Biochemist: The target is a phage associated protein from Pseudomonadota: MQVLLGEDFKRALKNYPKEDRRKIAEFIAHVQQNGLSGLPGRNKSSDNVPADDPQWLEKVRFAQRHNLWHYHIGIPKYNGGRYGDLTSAYILHYTLCDGFIKIIGFDRHPPFILPDIPK

The starting nanobody, numbered sequentially along its chain, is: AVQLQASGGGFVQPGGSLRLSCAASGFTDSISDMGWFRQAPGKEREFVSAITLYLDYAYYADSVKGRFTISRDNSKNTVYLQMNSLRAEDTATYYCAAANLIYVGRINLKDVDYWGQGTQVTVSS

Modelled complex:
Amino acid sequence: MQVLLGEDFKRALKNYPKEDRRKIAEFIAHVQQNGLSGLPGRNKSSDNVPADDPQWLEKVRFAQRHNLWHYHIGIPKYNGGRYGDLTSAYILHYTLCDGFIKIIGFDRHPPFILPDIPK
Amino acid sequence: AVQLQASGGGFVQPGGSLRLSCAASGFTDSISDMGWFRQAPGKEREFVSAITLYLDYAYYADSVKGRFTISRDNSKNTVYLQMNSLRAEDTATYYCAAANLIYVGRINLKDVDYWGQGTQVTVSS
Repeated sequence: MQVLLGEDFKRALKNYPKEDRRKIAEFIAHVQQNGLSGLPGRNKSSDNVPADDPQWLEKVRFAQRHNLWHYHIGIPKYNGGRYGDLTSAYILHYTLCDGFIKIIGFDRHPPFILPDIPK
Repeated sequence: AVQLQASGGGFVQPGGSLRLSCAASGFTDSISDMGWFRQAPGKEREFVSAITLYLDYAYYADSVKGRFTISRDNSKNTVYLQMNSLRAEDTATYYCAAANLIYVGRINLKDVDYWGQGTQVTVSS
């Protein structure tokens, strides 16, 4: 599976700590070799918005329109769970397309905040 | 546009060392990879080494692994190629290259968007 980086994310990545960039590179290599199968972290569609979110409908529609997903990347570390559902303080936002993903953001989770979609 | 300024070529005996430098200037924000290709007389230009800048990830042609090291200056858009244990077959014109890959990957000749002028490396006894 091919991996693209959004331009804003690519620029921001240059300023991330080396350890975080290494983990992001390991995720990219995994997706290139295995697709989205066998990932240690929780990987979910971002249309799974908390029911009490005041922008619930808008966020669900936005996530579905853009095939928006988020992945728990293990940054700074995995906090618990079982393999395939481990959680971490930071996640990657990506769009899922046919034959590729486009990584567009890196944020804390919670809170549940959707990224801007790059042009 | 991006301009690439390469330097550091020269004459060296087999087993010797050289260090090439390449500085990028202009609109460099979109460059994903910088590196080096080389061309010997009568041969096609071939990949030597590159680095994916936003991942700080270096990669090499098999023929130079363990002998060449690519590095970068984070404060300047400059990459360096340290060439050790030089051999006669390393004799070539070395070209700095920059690319903006859409997919994360390794550059090849067709991916290069910007070339520097060549610098000659000659390895002879």

Structural biologist: All structures and outcomes here are computed predictions, untested by experiment.

Biochemist: Does T28W+L55E+D56S+I102M strengthen the nanobody's binding?

Structural biologist: No, predicted binding gets weaker. Originally, binder L55 in CDR2 rests against target A25 and I28, and binder I102 in CDR3 against target L4. Binder T28 only grazes target K14, as binder D56 does target K18 and R21. The variant cannot be placed reliably. Glutamate may suit that nonpolar helix face poorly, but no substitution is isolated.

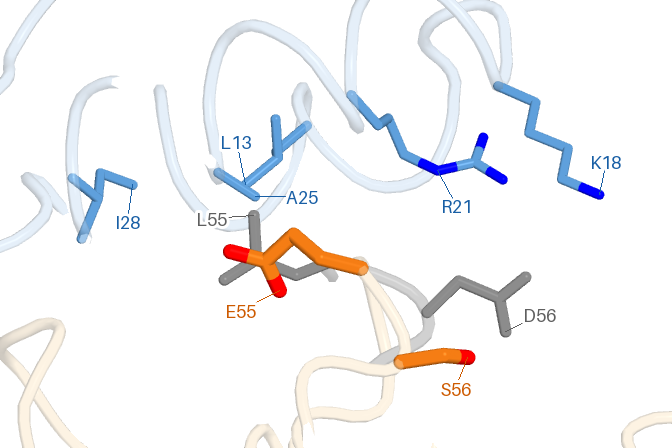
L55E and D56S with target L13, K18, R21, A25 and I28, showing old side chains in gray, new ones in orange and target residues in blue. Only one of the repeated predictions is pictured each time, with dashes for its possible hydrogen bonds; only those that persist from model to model count as bonds in the text.

Biochemist: Characterise the binding outcome of Y54A.

Structural biologist: Improved binding is predicted, making this the incumbent. The CDR2 tyrosine lies against target L5, K10 and L13. Alanine keeps L13 and adds a backbone hydrogen bond to target R21. Binder Y57 and L101 gain hydrogen bonds to target Q32 and K10, respectively, and binder R72 no longer sits near the like-charged target R21. Removing the ring may let the loops settle better.

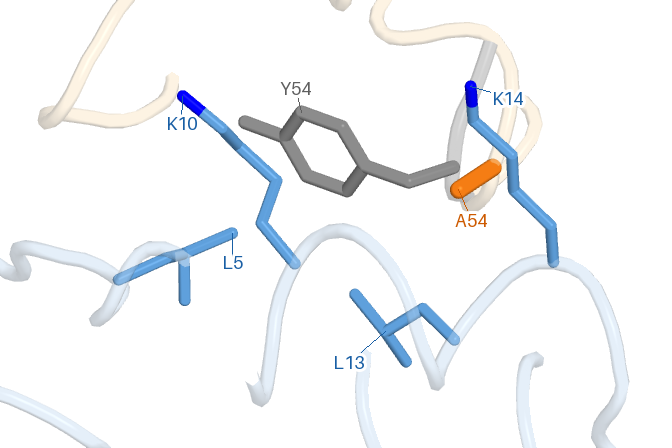
Y54A with target L5, K10, L13 and K14.

Biochemist: Is V104N expected to increase affinity?

Structural biologist: No; a large decrease is expected. This CDR3 valine pairs its backbone with that of target V3, makes a backbone hydrogen bond to target Q32, and nestles against target L5 and I28. Asparagine leaves the pose uncertain, probably because a polar amide fits badly among those hydrophobic side chains.

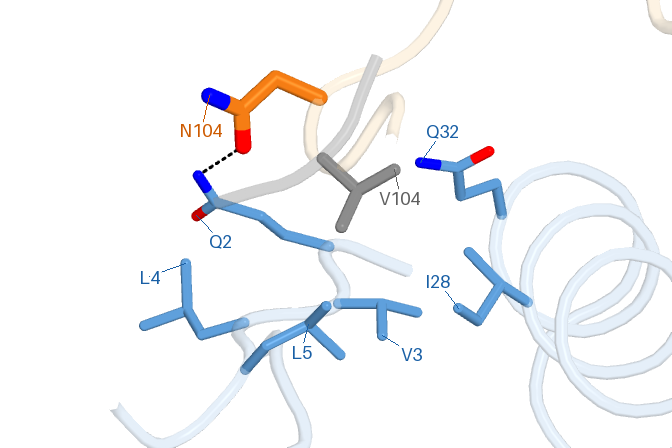
V104N with target V3, L5, I28 and Q32.

Biochemist: What happens to binding in the T28I variant?

Structural biologist: It likely stays put, so the incumbent stands. Neither residue at this CDR1 position makes lasting contact, so the added hydrophobicity apparently finds no partner.

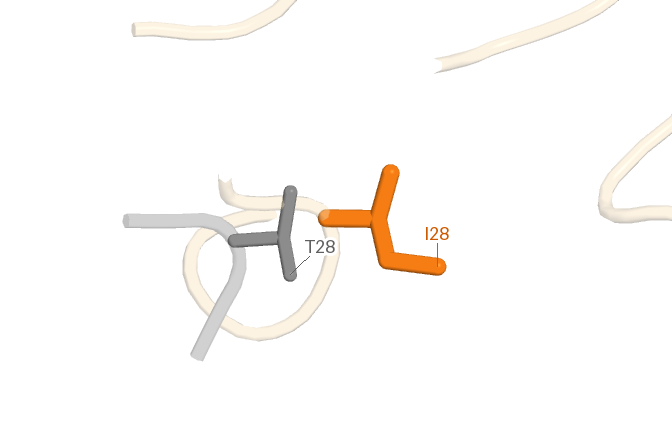
T28I, with no target residue close enough to draw.

Biochemist: Does the T52V variant hold on more tightly?

Structural biologist: Seemingly yes, by prediction, and it becomes the incumbent. Valine swaps a hydroxyl for a methyl in CDR2. Neither residue steadily touches the target, so contacts do not explain the gain.

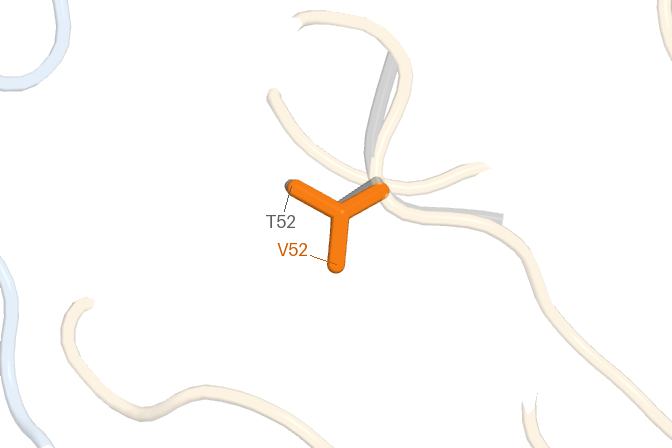
T52V, with no target residue within drawing range.

Biochemist: Should G105N go into the affinity-maturation round?

Structural biologist: No; on this incumbent it seems to undermine predicted binding severely. The CDR3 glycine just brushes target Q32, and the variant has no dependable pose. As currently arranged, the loop may need glycine's small size or backbone freedom.

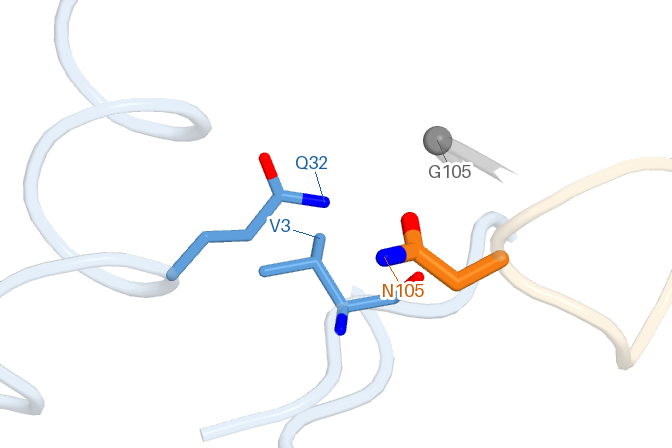
G105N laid onto the earlier design's pose, with target V3 and Q32.

Biochemist: Does G105Q strengthen binding?

Structural biologist: No, modelled binding gets much weaker. Replacing the glycine beside target Q32 with a longer amide also leaves the pose unresolved, suggesting little room for a side chain in this arrangement.

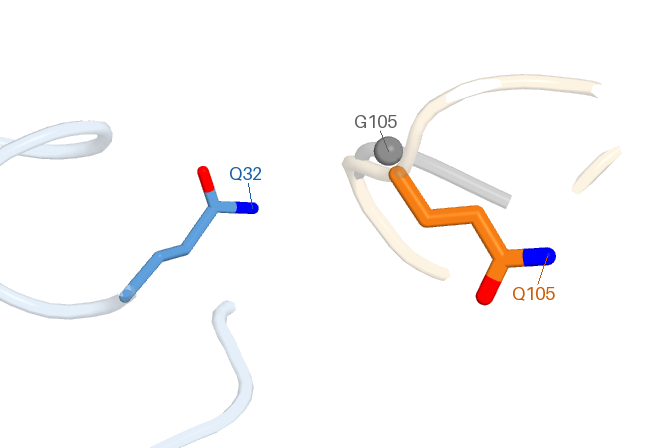
G105Q with target Q32.

Biochemist: Characterise the binding outcome of R106K.

Structural biologist: Essentially unchanged binding is predicted, and arginine stays. Its faint contact from CDR3 to target Q2 disappears, as does binder L55's packing against target A25. Lysine preserves the positive charge at what looks like a peripheral position.

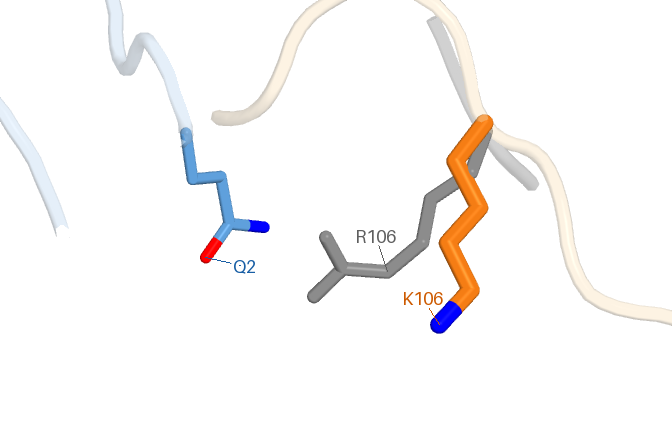
R106K with target Q2.

Biochemist: Is A54V expected to increase affinity?

Structural biologist: No; little change is expected, so alanine remains. Valine keeps the contact with target L13 and the backbone hydrogen bond to target R21, and also reaches target K14. Binder Y103 gains target Q2, while binder L55 loses target A25. The site seems to accept either small side chain more readily than tyrosine.

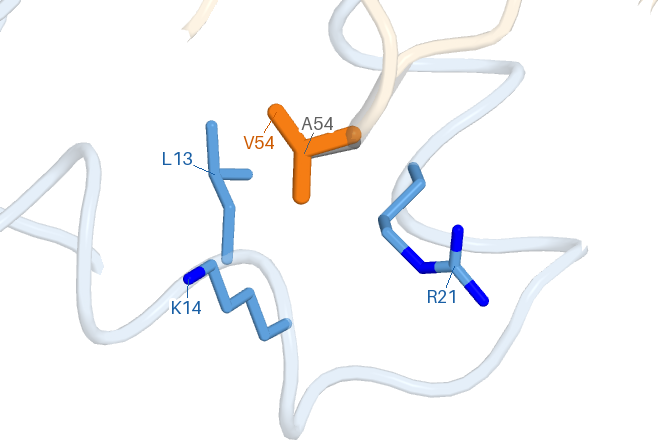
A54V with target L13, K14 and R21.

Biochemist: What happens to binding in the N108S variant?

Structural biologist: It likely stays put, and the incumbent is kept. Neither polar residue engages the target steadily from this CDR3 position. Binder Y103 picks up target Q2 without evident benefit.

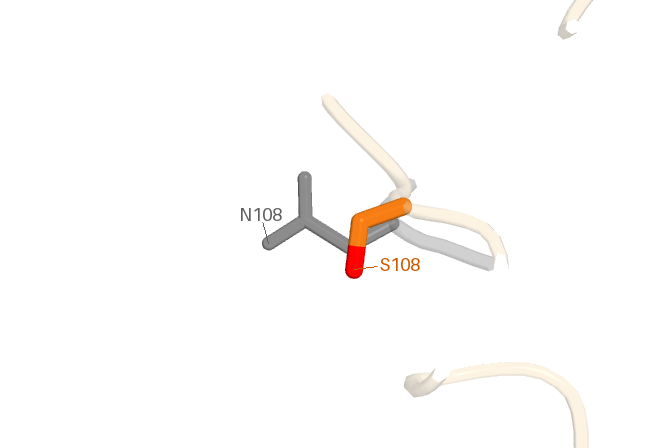
N108S, with no target residue near enough to show.

Biochemist: Does the Y103L variant hold on more tightly?

Structural biologist: Seemingly yes; its computed grip improves, and it becomes the incumbent. The CDR3 tyrosine leans on target L4, whereas leucine merely skims target Q32, and the pose shifts. Binder Y57 now meets target A25, and binder I102 gains packing against target L5 and a backbone hydrogen bond to Q32. Binder D29 releases target K14, and binder A54 releases target L13 and R21. The benefit plausibly comes from this repositioning more than from leucine's own contact.

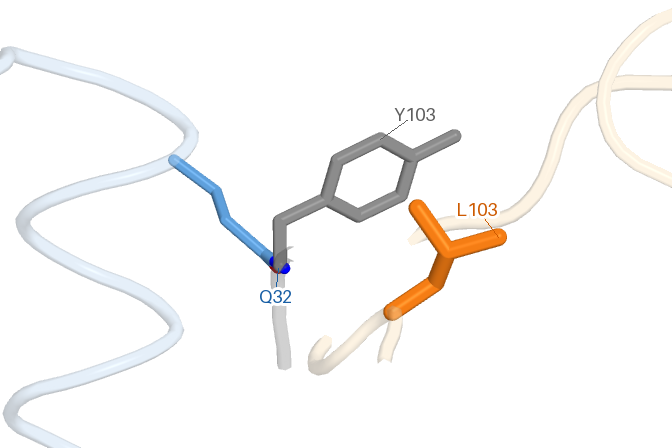
Y103L with target Q32, the old binder laid onto the new pose.

Biochemist: Should D56G go into the affinity-maturation round?

Structural biologist: No; it is predicted to undermine binding greatly. The CDR2 aspartate touches target R21 only lightly, yet the glycine variant cannot be placed with confidence. Losing a negative charge near arginine, or loosening the loop, could matter more than that slight contact suggests.

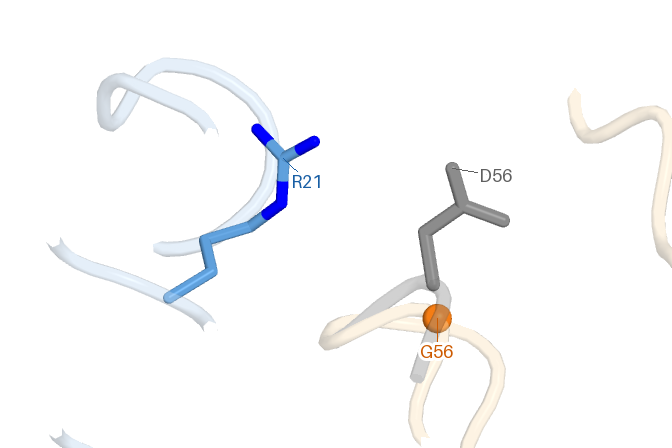
D56G with target R21.

Biochemist: Does S32A+L101R+L103Y+G105N strengthen binding?

Structural biologist: Yes, it strengthens predicted binding, and all four enter the incumbent. In CDR3, L101 only grazes target Q2 and L4, whereas arginine lies against Q2 and hydrogen-bonds to it. In CDR1, S32A gives up a faint contact with target K10. The restored binder Y103 skims target Q32, as leucine does, and binder N105 brushes target A29 and Q33, where glycine has no steady contact.

Arginine's long, hydrogen-donating side chain suits glutamine, but this trial cannot assign credit. G105N, so damaging earlier, is now accommodated, perhaps because of the shifted pose or its companion substitutions.

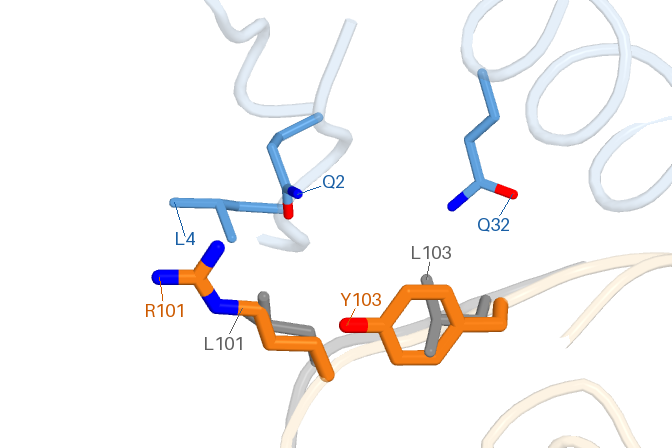
L101R and L103Y with target Q2, L4 and Q32.

Biochemist: Characterise the binding outcome of Y57W.

Structural biologist: Severely impaired binding is predicted. The CDR2 tyrosine lies along R22 and A25 on the target helix, while tryptophan yields no trustworthy pose. Its double ring may be too bulky there.

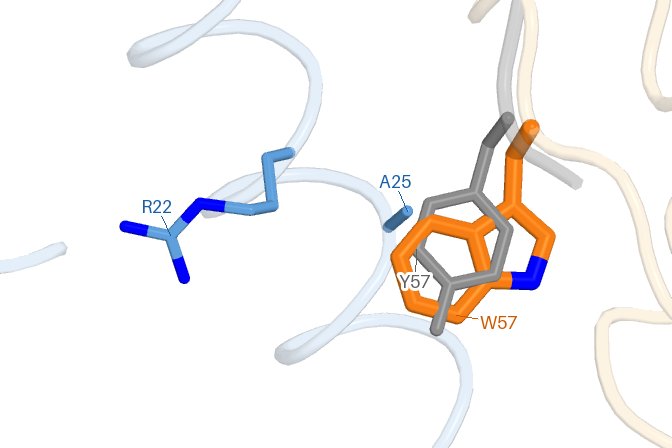
Y57W with target R22 and A25.

Biochemist: Is Y57V expected to increase affinity?

Structural biologist: No; a large decrease is expected. Valine keeps target A25 but loses target R22, presumably lacking the reach and flat face to lie along arginine. With both larger and smaller replacements faring badly, tyrosine's shape appears well matched.

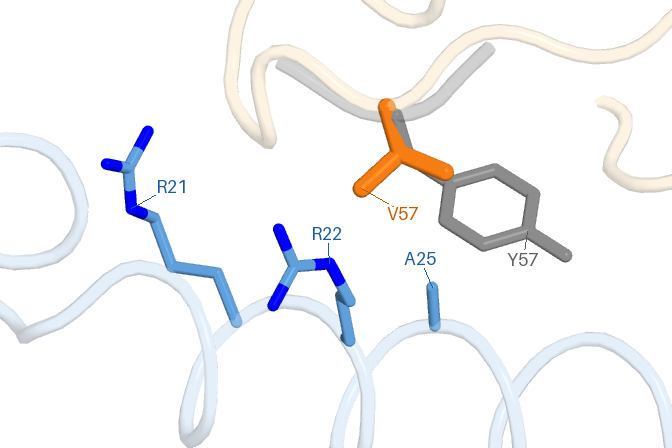
Y57V with target R21, R22 and A25.

Biochemist: What happens to binding in the I102M variant?

Structural biologist: It likely goes down, according to the prediction, so isoleucine stays. Methionine retains target L5 and the backbone hydrogen bond to target Q32, and adds target V3 and I28. The extra contacts do not explain a loss; ordering a more flexible side chain may cost more than they return.

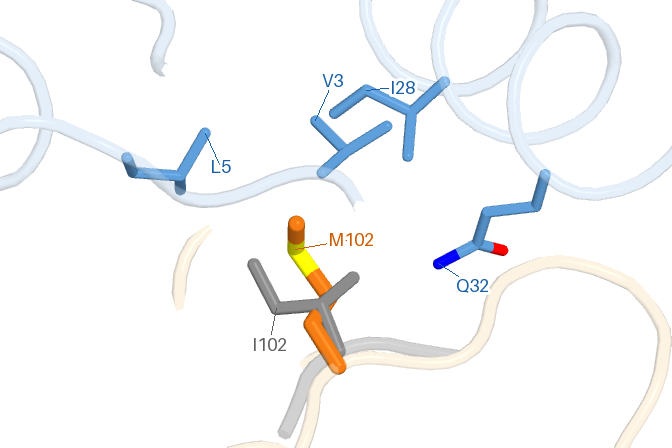
I102M with target V3, L5, I28 and Q32.

Biochemist: Which design ranks best overall?

Structural biologist: The incumbent carrying S32A+T52V+Y54A+L101R+G105N, predicted to bind far better than the start: AVQLQASGGGFVQPGGSLRLSCAASGFTDSIADMGWFRQAPGKEREFVSAIVLALDYAYYADSVKGRFTISRDNSKNTVYLQMNSLRAEDTATYYCAAANRIYVNRINLKDVDYWGQGTQVTVSS

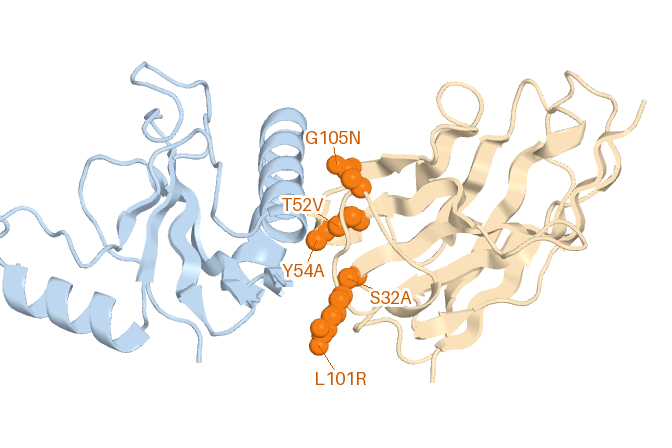
The whole final complex, with the target pale blue, the binder pale orange and side chains differing from the start as orange spheres.

Biochemist: What does this target want from a binder?

Structural biologist: The predictions favor hydrophobic packing from CDR2 and CDR3, supported by hydrogen bonds. In CDR2, that means a small residue at 54 beside target K10, leucine at 55 against target L13, R21, I24 and A25, and tyrosine at 57 along target R22 and A25. Valine at 52 and aspartate at 56 are favored despite little or no contact.

In CDR3, they favor branched hydrophobic residues: I102 against target L5, and V104 against target A25, I28 and A29, both with backbone hydrogen bonds to target Q32. Binder R101 adds a polar link to target Q2, though its individual benefit is unknown.

They disfavor tyrosine at binder position 54, glycine at 56, tryptophan or valine at 57, methionine at 102 and asparagine at 104. An amide at 105 is risky, with asparagine accommodated only after the pose shift and alongside other substitutions.